Q: The target is a helix-turn-helix transcriptional regulator from Escherichia coli: MKGQTIKDVVMTINDVCELFNYTRRGVYKVMERHPDFPEPLARGHGVMLVWLKADVLAWYEIHKEELAKTRGGRGIKKCIHQK

The starting binder is a nanobody, numbered sequentially along its chain: EVQLLESGGGEVQPGGSLRLSCAASGFTVSDAIMSWYRQAPGKQREWVSTIFTDGGTVYAESVKGRFTISRDNAKNTLYLQMSSLRAEDTAVYYCAANPARGRYYDFFDYDDYEYWGQGTLVTVKP

A model of the two together, with the target as the first chain:
Amino acid sequence: MKGQTIKDVVMTINDVCELFNYTRRGVYKVMERHPDFPEPLARGHGVMLVWLKADVLAWYEIHKEELAKTRGGRGIKKCIHQK
Amino acid sequence: EVQLLESGGGEVQPGGSLRLSCAASGFTVSDAIMSWYRQAPGKQREWVSTIFTDGGTVYAESVKGRFTISRDNAKNTLYLQMSSLRAEDTAVYYCAANPARGRYYDFFDYDDYEYWGQGTLVTVKP
């Protein structure tokens, strides 16, 4: 049986961008406008913000229709460098 | 130059406790994302726990509530406190580190740690 990986438990800012279909700037605007957006698990010097995946998914389920109405999020993979 | 040296493994009865140490040199532990992995005989290496540079921690579900990852910045050492040990925790335990680098961490890949220790064996008697 395969073990769990850390990617099963957390999301980086790049993962959030992919989930929301938003640019990094778009995600930061969401965070500014929504005080209830989950607090980052870790901010990491020299790394991107990290959250518990479950917290982000729960918040997204509440807000996903609102996010879909916003046109600024169509920049797929702008937060992620392919490697 | 970078070295990770695990210690603290040994034999223990079910329900027992052990604390593993990973002494680091060549970088400061608070400047790295650090993890514990384990590999049981005949199985793939699996993730156990991670501590991030600012001190946030996450755990695999199989160890949550029983294991605690921590570090001592003065001793430059990573720890794994294990309690309520079970036979299925028997494995060689490895520490792994990715020192913080902006470009390197833009694409986080937990299976591709730059530095690994040689491991320490934990045996939980059946």

Every structure and outcome here reflects a computed view of the interface rather than a laboratory measurement.

The first edit is p.Asp54Gly in CDR2, where the aspartate rests on target Ala42 and hydrogen-bonds to the backbone of target Arg43. Would it be worth keeping?

A: Yes, predicted binding improves, and this variant becomes the template for further edits. Gly54 only grazes target Leu41 and Arg43, but binder Thr53 takes over the bond to Arg43, and framework Trp47 gains contact with target Gln4. Removing the side chain may let the loop settle more comfortably.

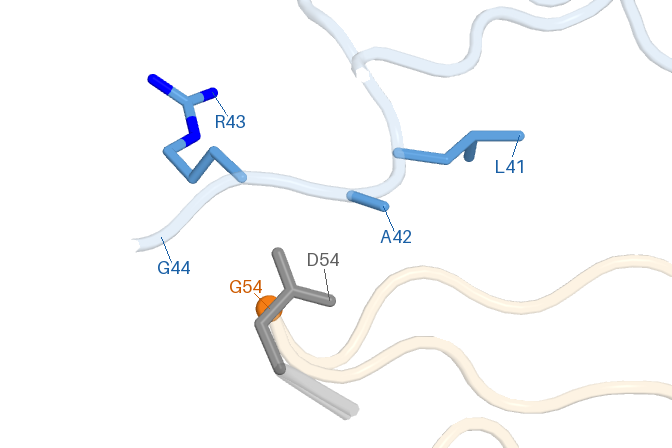
The p.Asp54Gly site, with the old side chain gray, the new residue orange, and target Leu41, Ala42, Arg43 and Gly44 blue. Dashes in these pictures mark polar contacts in a single prediction; the description keeps to bonds found in a majority of the models.

Q: Binder Thr53 now holds that bond, while Phe108 in CDR3 lies against target Ile6, Lys7, Val10, Thr12 and Val50. With p.Thr53Ile/p.Phe108Tyr, is binding tightened or loosened?

A: Tightened, according to the prediction, so both edits are kept. Ile53 meets target Val47, a suitably nonpolar partner, while Tyr108 has no lasting contact. Binder Gly56 gains a backbone hydrogen bond with target Leu41, and binder Asp109 a salt bridge with target Lys7. These gains may outweigh the lost aromatic packing, though neither edit can be credited alone.

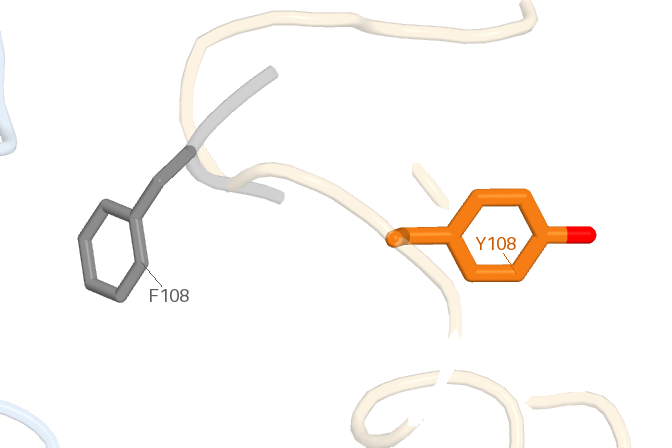
The p.Phe108Tyr edit, with the old binder overlaid on the new pose and no target residue near enough to draw.

Q: Neither Tyr108 nor Tyr113 in CDR3 consistently touches the target. Does p.Tyr108Ser/p.Tyr113Phe make a better, worse or equivalent binder?

A: A better predicted binder, and the new template. The pose shifts: Ser108 bonds through its backbone to target Lys7, Phe113 meets target Ile6, and binder Ile53 pairs backbones with target Arg43. Binder Phe52 leaves Ile6, and the Asp109 salt bridge disappears. The benefit may come from this overall reseating.

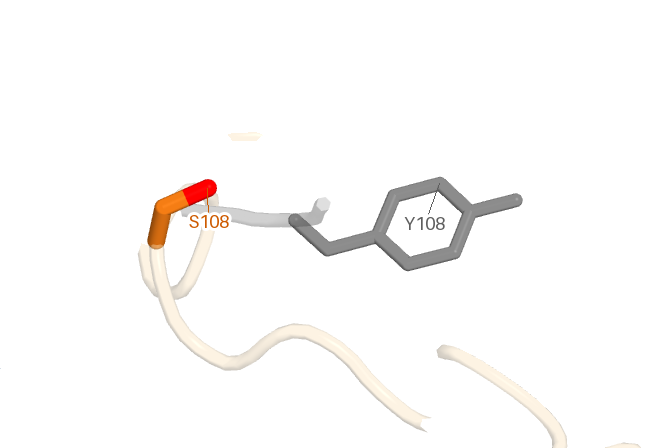
The p.Tyr108Ser edit, with the old binder overlaid on the new pose and no target residue within drawing range.

Q: In CDR3, Gly102 brushes target Gly46 and Asp111 rests on target Thr5. Would p.Gly102Thr/p.Asp111Glu be worth adopting?

A: Not especially; modelled binding barely changes, and the template stays. Thr102 finds no stable partner, while the longer Glu111 reaches target Ile6 and Lys7, bonding to the latter's backbone. Those new contacts bring no evident net benefit.

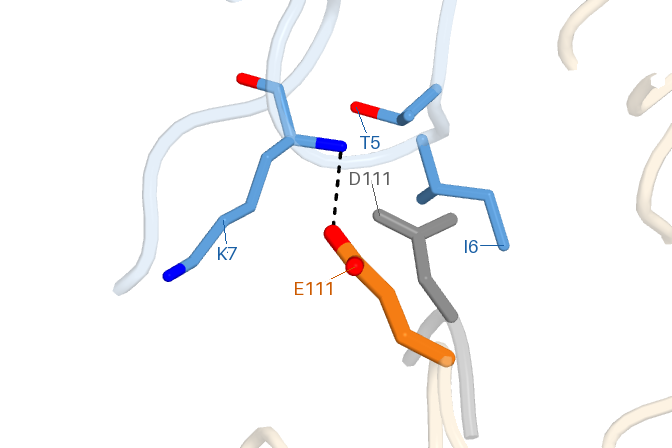
The p.Asp111Glu edit beside target Thr5, Ile6 and Lys7.

Q: Binder Phe52 in CDR2 sits against target Val10, Leu41, Ala42 and Val50, and Tyr104 in CDR3 skims target Gly46 and Gln82. Does p.Phe52Met/p.Tyr104Ser tighten or loosen binding?

A: It loosens predicted binding, so neither edit is kept. Met52 retains only target Leu41 and Ala42, and Ser104 contacts target Gly46. Binder Val58 moves from target Val10 to Ile6, which binder Phe113 leaves, while CDR3 gains contacts with target Lys7. Methionine probably fills the hydrophobic patch less well than a ring, though the serine may contribute.

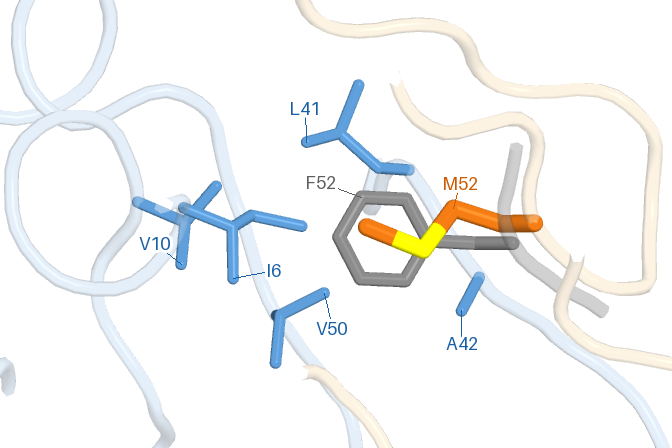
The p.Phe52Met edit among target Ile6, Val10, Leu41, Ala42 and Val50.

Q: Ala100 in CDR3 has no regular target partner. Is p.Ala100Arg better, worse or equivalent?

A: Equivalent in the prediction, leaving the template unchanged. Arg100 hydrogen-bonds to the backbone of target His45, but ordering and desolvating a long charged side chain may cancel that gain.

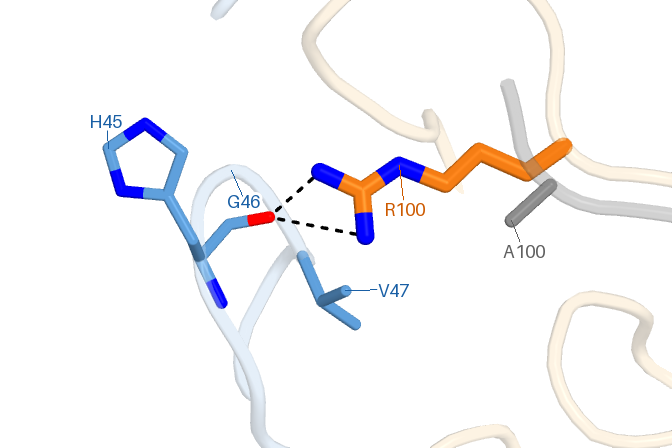
The p.Ala100Arg edit near target His45, Gly46 and Val47.

Q: Thr50 in CDR2 leans on target Ile6. Would p.Thr50Ile be worth keeping?

A: Not particularly; computed binding hardly moves, so threonine stays. Ile50 touches the same residue, while binder Val58 and Tyr104 pick up target Leu52 and Met48, respectively. Threonine may already supply the packing this spot needs.

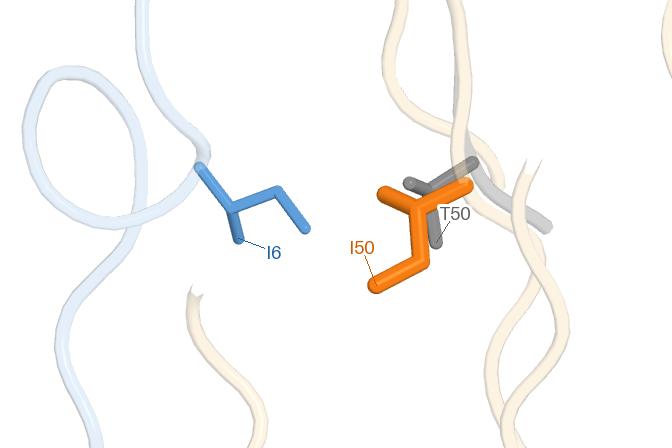
The p.Thr50Ile edit next to target Ile6.

Q: The edit p.Asp111Gly removes the binder side chain resting on target Thr5. Is binding tightened or loosened?

A: Seemingly neither, as modelled, and the template stands. Gly111 makes no persistent contact, suggesting that the Thr5 contact contributes little.

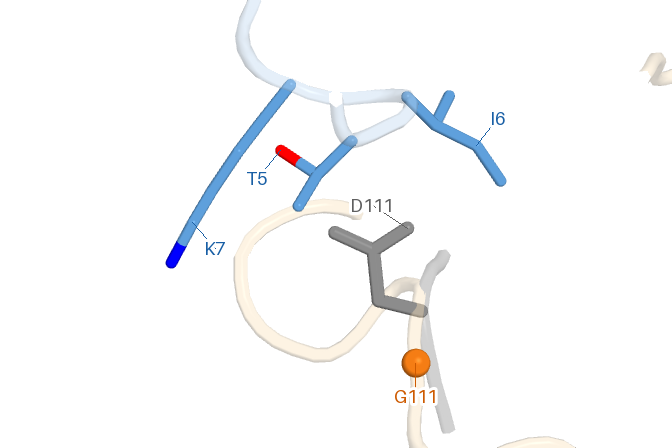
The p.Asp111Gly site facing target Thr5, Ile6 and Lys7.

Q: Gly56 in CDR2 shares a backbone hydrogen bond with target Leu41, while Glu114 in CDR3 has no stable contact. How does p.Gly56Phe/p.Glu114Ala rate?

A: As a far worse predicted binder, which is set aside. Phe56 lies against target Leu41 without the bond, and Ala114 remains unengaged. Binder Phe52 loses Leu41, binder Ile53 its bond with target Arg43, and binder Val58 its contact with target Val10. Bulk at position 56 plausibly dislodges CDR2, although that edit is not tested alone.

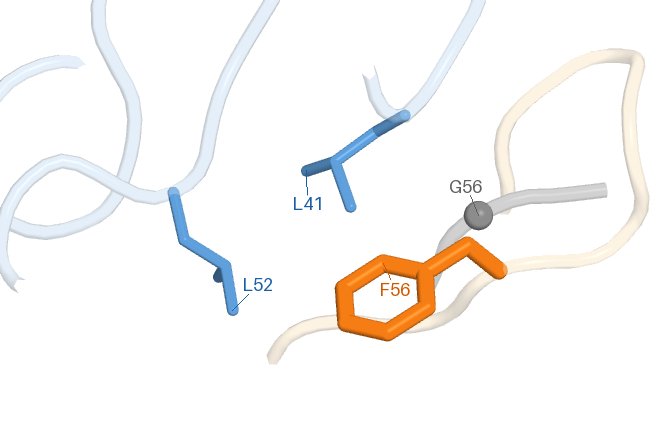
The p.Gly56Phe edit beside target Leu41 and Leu52.

Q: Binder Ser108 bonds through its backbone to target Lys7. Would adopting p.Ser108Gln help?

A: Not especially; expected binding is about the same, and serine remains. Gln108 merely brushes Lys7, so that hydrogen bond appears dispensable.

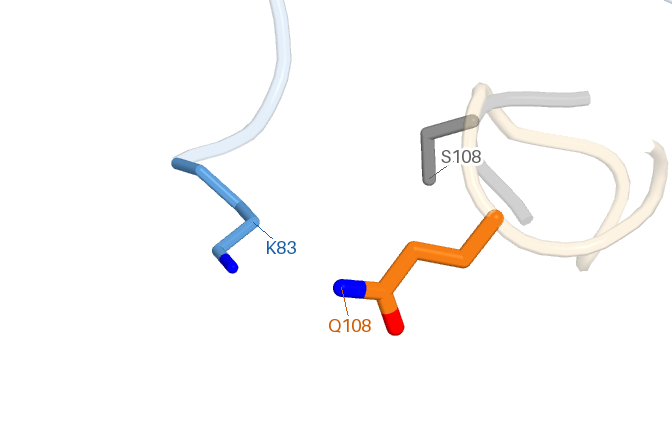
The p.Ser108Gln edit with target Lys83.

Q: Binder Phe52 covers target Val10, Leu41, Ala42 and Val50, and binder Gly102 grazes target Gly46. With p.Phe52Arg/p.Gly102Thr, is binding tighter or looser?

A: Far looser, by the prediction, so the template is retained. No reliable pose emerges from which to read contacts. Since p.Gly102Thr is tolerated in an earlier pair, the likelier cause is arginine's charge on a hydrophobic patch.

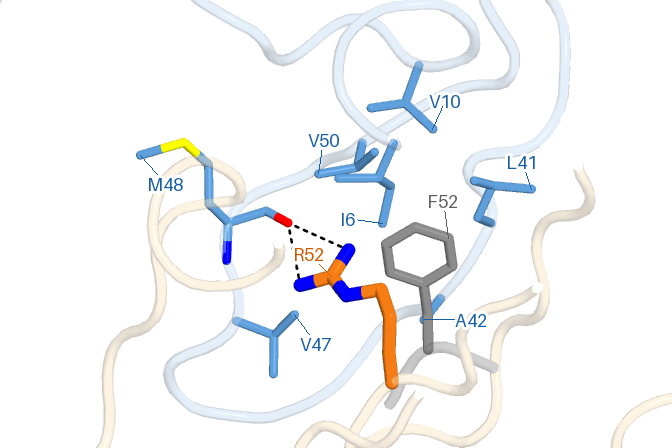
The p.Phe52Arg edit with target Ile6, Val10, Leu41, Ala42, Val47, Met48 and Val50.

Q: Ile33 in CDR1 makes no sustained target contact. Does p.Ile33Val give a better, worse or equivalent binder?

A: A better one in the prediction, and it becomes the template. Val33 is also unengaged, but binder Tyr105 gains a backbone bond with target Met48. Binder Asp111 bonds to the backbone of target Lys7 and meets target Ile6, which binder Tyr110 releases. The effect seems indirect, perhaps because a smaller side chain gives CDR3 room to settle.

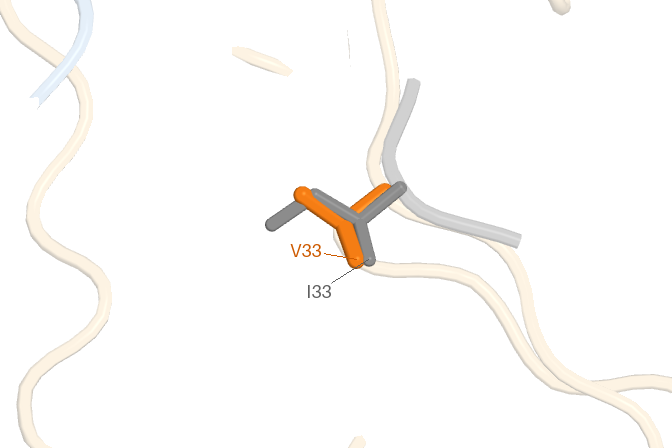
The p.Ile33Val edit, with no target residue close enough to show.

Q: Asp31 in CDR1 lacks a steady partner, and binder Gly54 lightly touches target Arg43. Would p.Asp31Glu/p.Gly54Asn be worth keeping?

A: No, predicted binding declines sharply. Glu31 remains unengaged, and Asn54 only skims target Leu41, Ala42 and Arg43. The backbone bonds from binder Ile53 to target Arg43 and binder Tyr105 to target Met48 vanish, and binder Phe107 loses target Val50. Alongside the earlier gain from removing aspartate, this suggests that position 54 prefers glycine, though Glu31 could contribute.

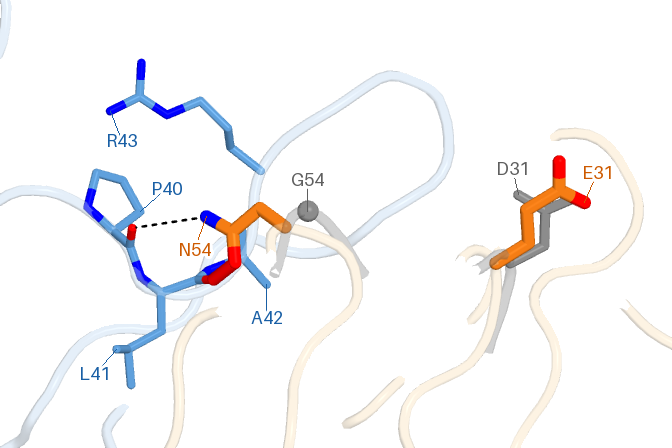
The p.Asp31Glu/p.Gly54Asn edits with target Pro40, Leu41, Ala42 and Arg43.

Q: Binder Tyr104 now contacts target Gly46 and Lys83 and bonds to the backbone of target Gln82. Its neighbor Tyr105 pairs backbones with target Gly46 and Met48. Does p.Tyr104Leu/p.Tyr105Leu tighten or loosen binding?

A: It loosens modelled binding, so both tyrosines stay. Leu104 keeps only the Gly46 contact, and Leu105 only the Gly46 bond. Packing around target Ile6 reshuffles, and binder Tyr110 loses target Lys7 and Thr12. Leucine lacks tyrosine's flat ring and hydroxyl, which may help position CDR3, but the two edits' effects cannot be separated.

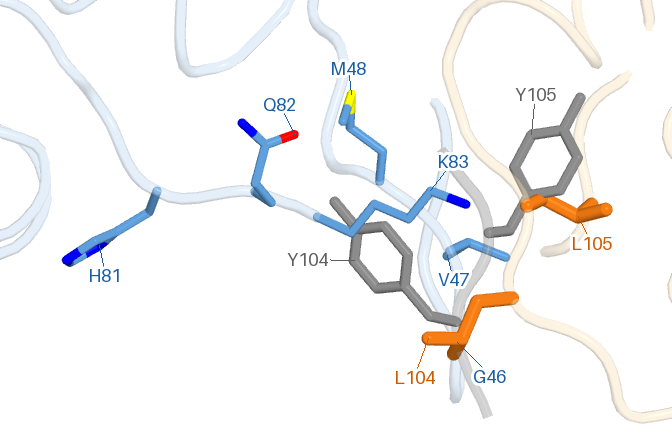
The p.Tyr104Leu/p.Tyr105Leu edits near target Gly46, Val47, Met48, His81, Gln82 and Lys83.

Q: Asp106 in CDR3 just reaches target Met48 and His81. Is p.Asp106Leu better, worse or equivalent?

A: Worse for predicted binding, and it is dropped. Leu106 finds no lasting contact, binder Tyr105 loses its bond with target Met48, and binder Asp111 loses its hold on target Ile6. A polar residue may better support the loop at this lightly engaged position.

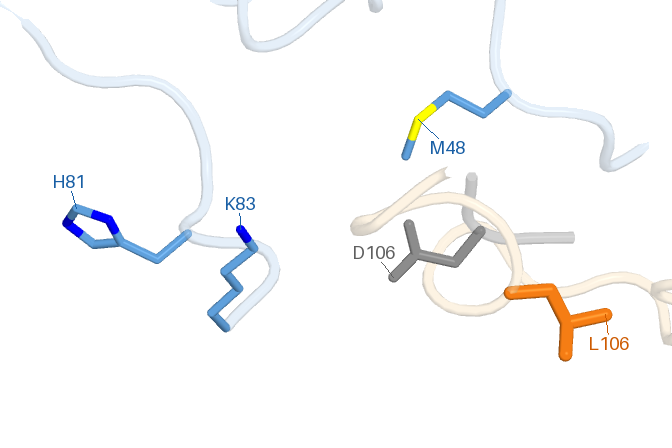
The p.Asp106Leu edit near target Met48, His81 and Lys83.

Q: Binder Asp106 has those same light contacts, while binder Asp111 rests on target Thr5 and Ile6 and bonds to the backbones of target Ile6 and Lys7. Would p.Asp106Gln/p.Asp111Leu be worth adopting?

A: Not especially; computed binding barely changes, and the template stays. Gln106 grazes target Met48, and Leu111 skims target Thr5, Ile6 and Lys7. Binder Phe107 trades target Ile6 for Lys7 and Val10, and binder Tyr105 gains target Val47, perhaps compensating. The bond from Tyr105 to Met48 disappears here too, so its loss alone does not explain the decline with Leu106.

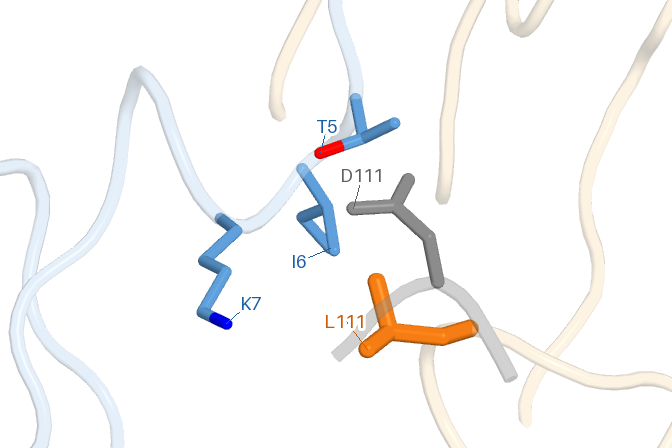
The p.Asp111Leu edit beside target Thr5, Ile6 and Lys7.

Q: Which design is best overall?

A: The template carrying p.Ile33Val/p.Thr53Ile/p.Asp54Gly/p.Phe108Ser/p.Tyr113Phe, predicted to bind far better than the start, with a confidently modelled interface.

Its sequence is: EVQLLESGGGEVQPGGSLRLSCAASGFTVSDAVMSWYRQAPGKQREWVSTIFIGGGTVYAESVKGRFTISRDNAKNTLYLQMSSLRAEDTAVYYCAANPARGRYYDFSDYDDFEYWGQGTLVTVKP

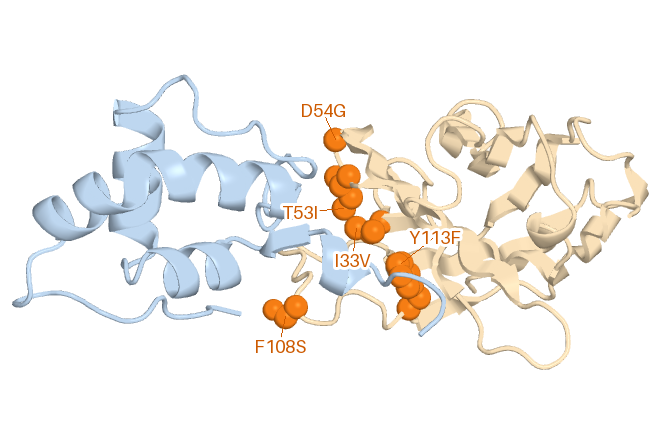
The whole final complex, with the target pale blue, the binder pale orange, and side chains that differ from the start as orange spheres.

Q: What does this target want from a binder?

A: The predictions favor nonpolar packing supported by backbone hydrogen bonds. In CDR2, that means aromatic Phe52 over target Val10, Leu41, Ala42 and Val50, nonpolar Ile53 against target Val47, and glycines at 54 and 56, which seem to permit backbone pairing with target Arg43 and Leu41. Binder Trp47, Thr50, Phe107 and Phe113 surround target Ile6.

In CDR3, they favor keeping Tyr104 and Tyr105 along the target's Gly46 loop, while binder Tyr110 covers target Lys7, Val10 and Thr12 and bonds to target Asp15. Binder position 33 does better with valine than isoleucine, 106 appears to prefer a polar side chain, and 108 and 111 tolerate variety.

The predictions argue against replacing the ring at binder position 52, especially with a charge, and against crowding either CDR2 glycine. Extra peripheral contacts seem to matter less than keeping these loops well seated.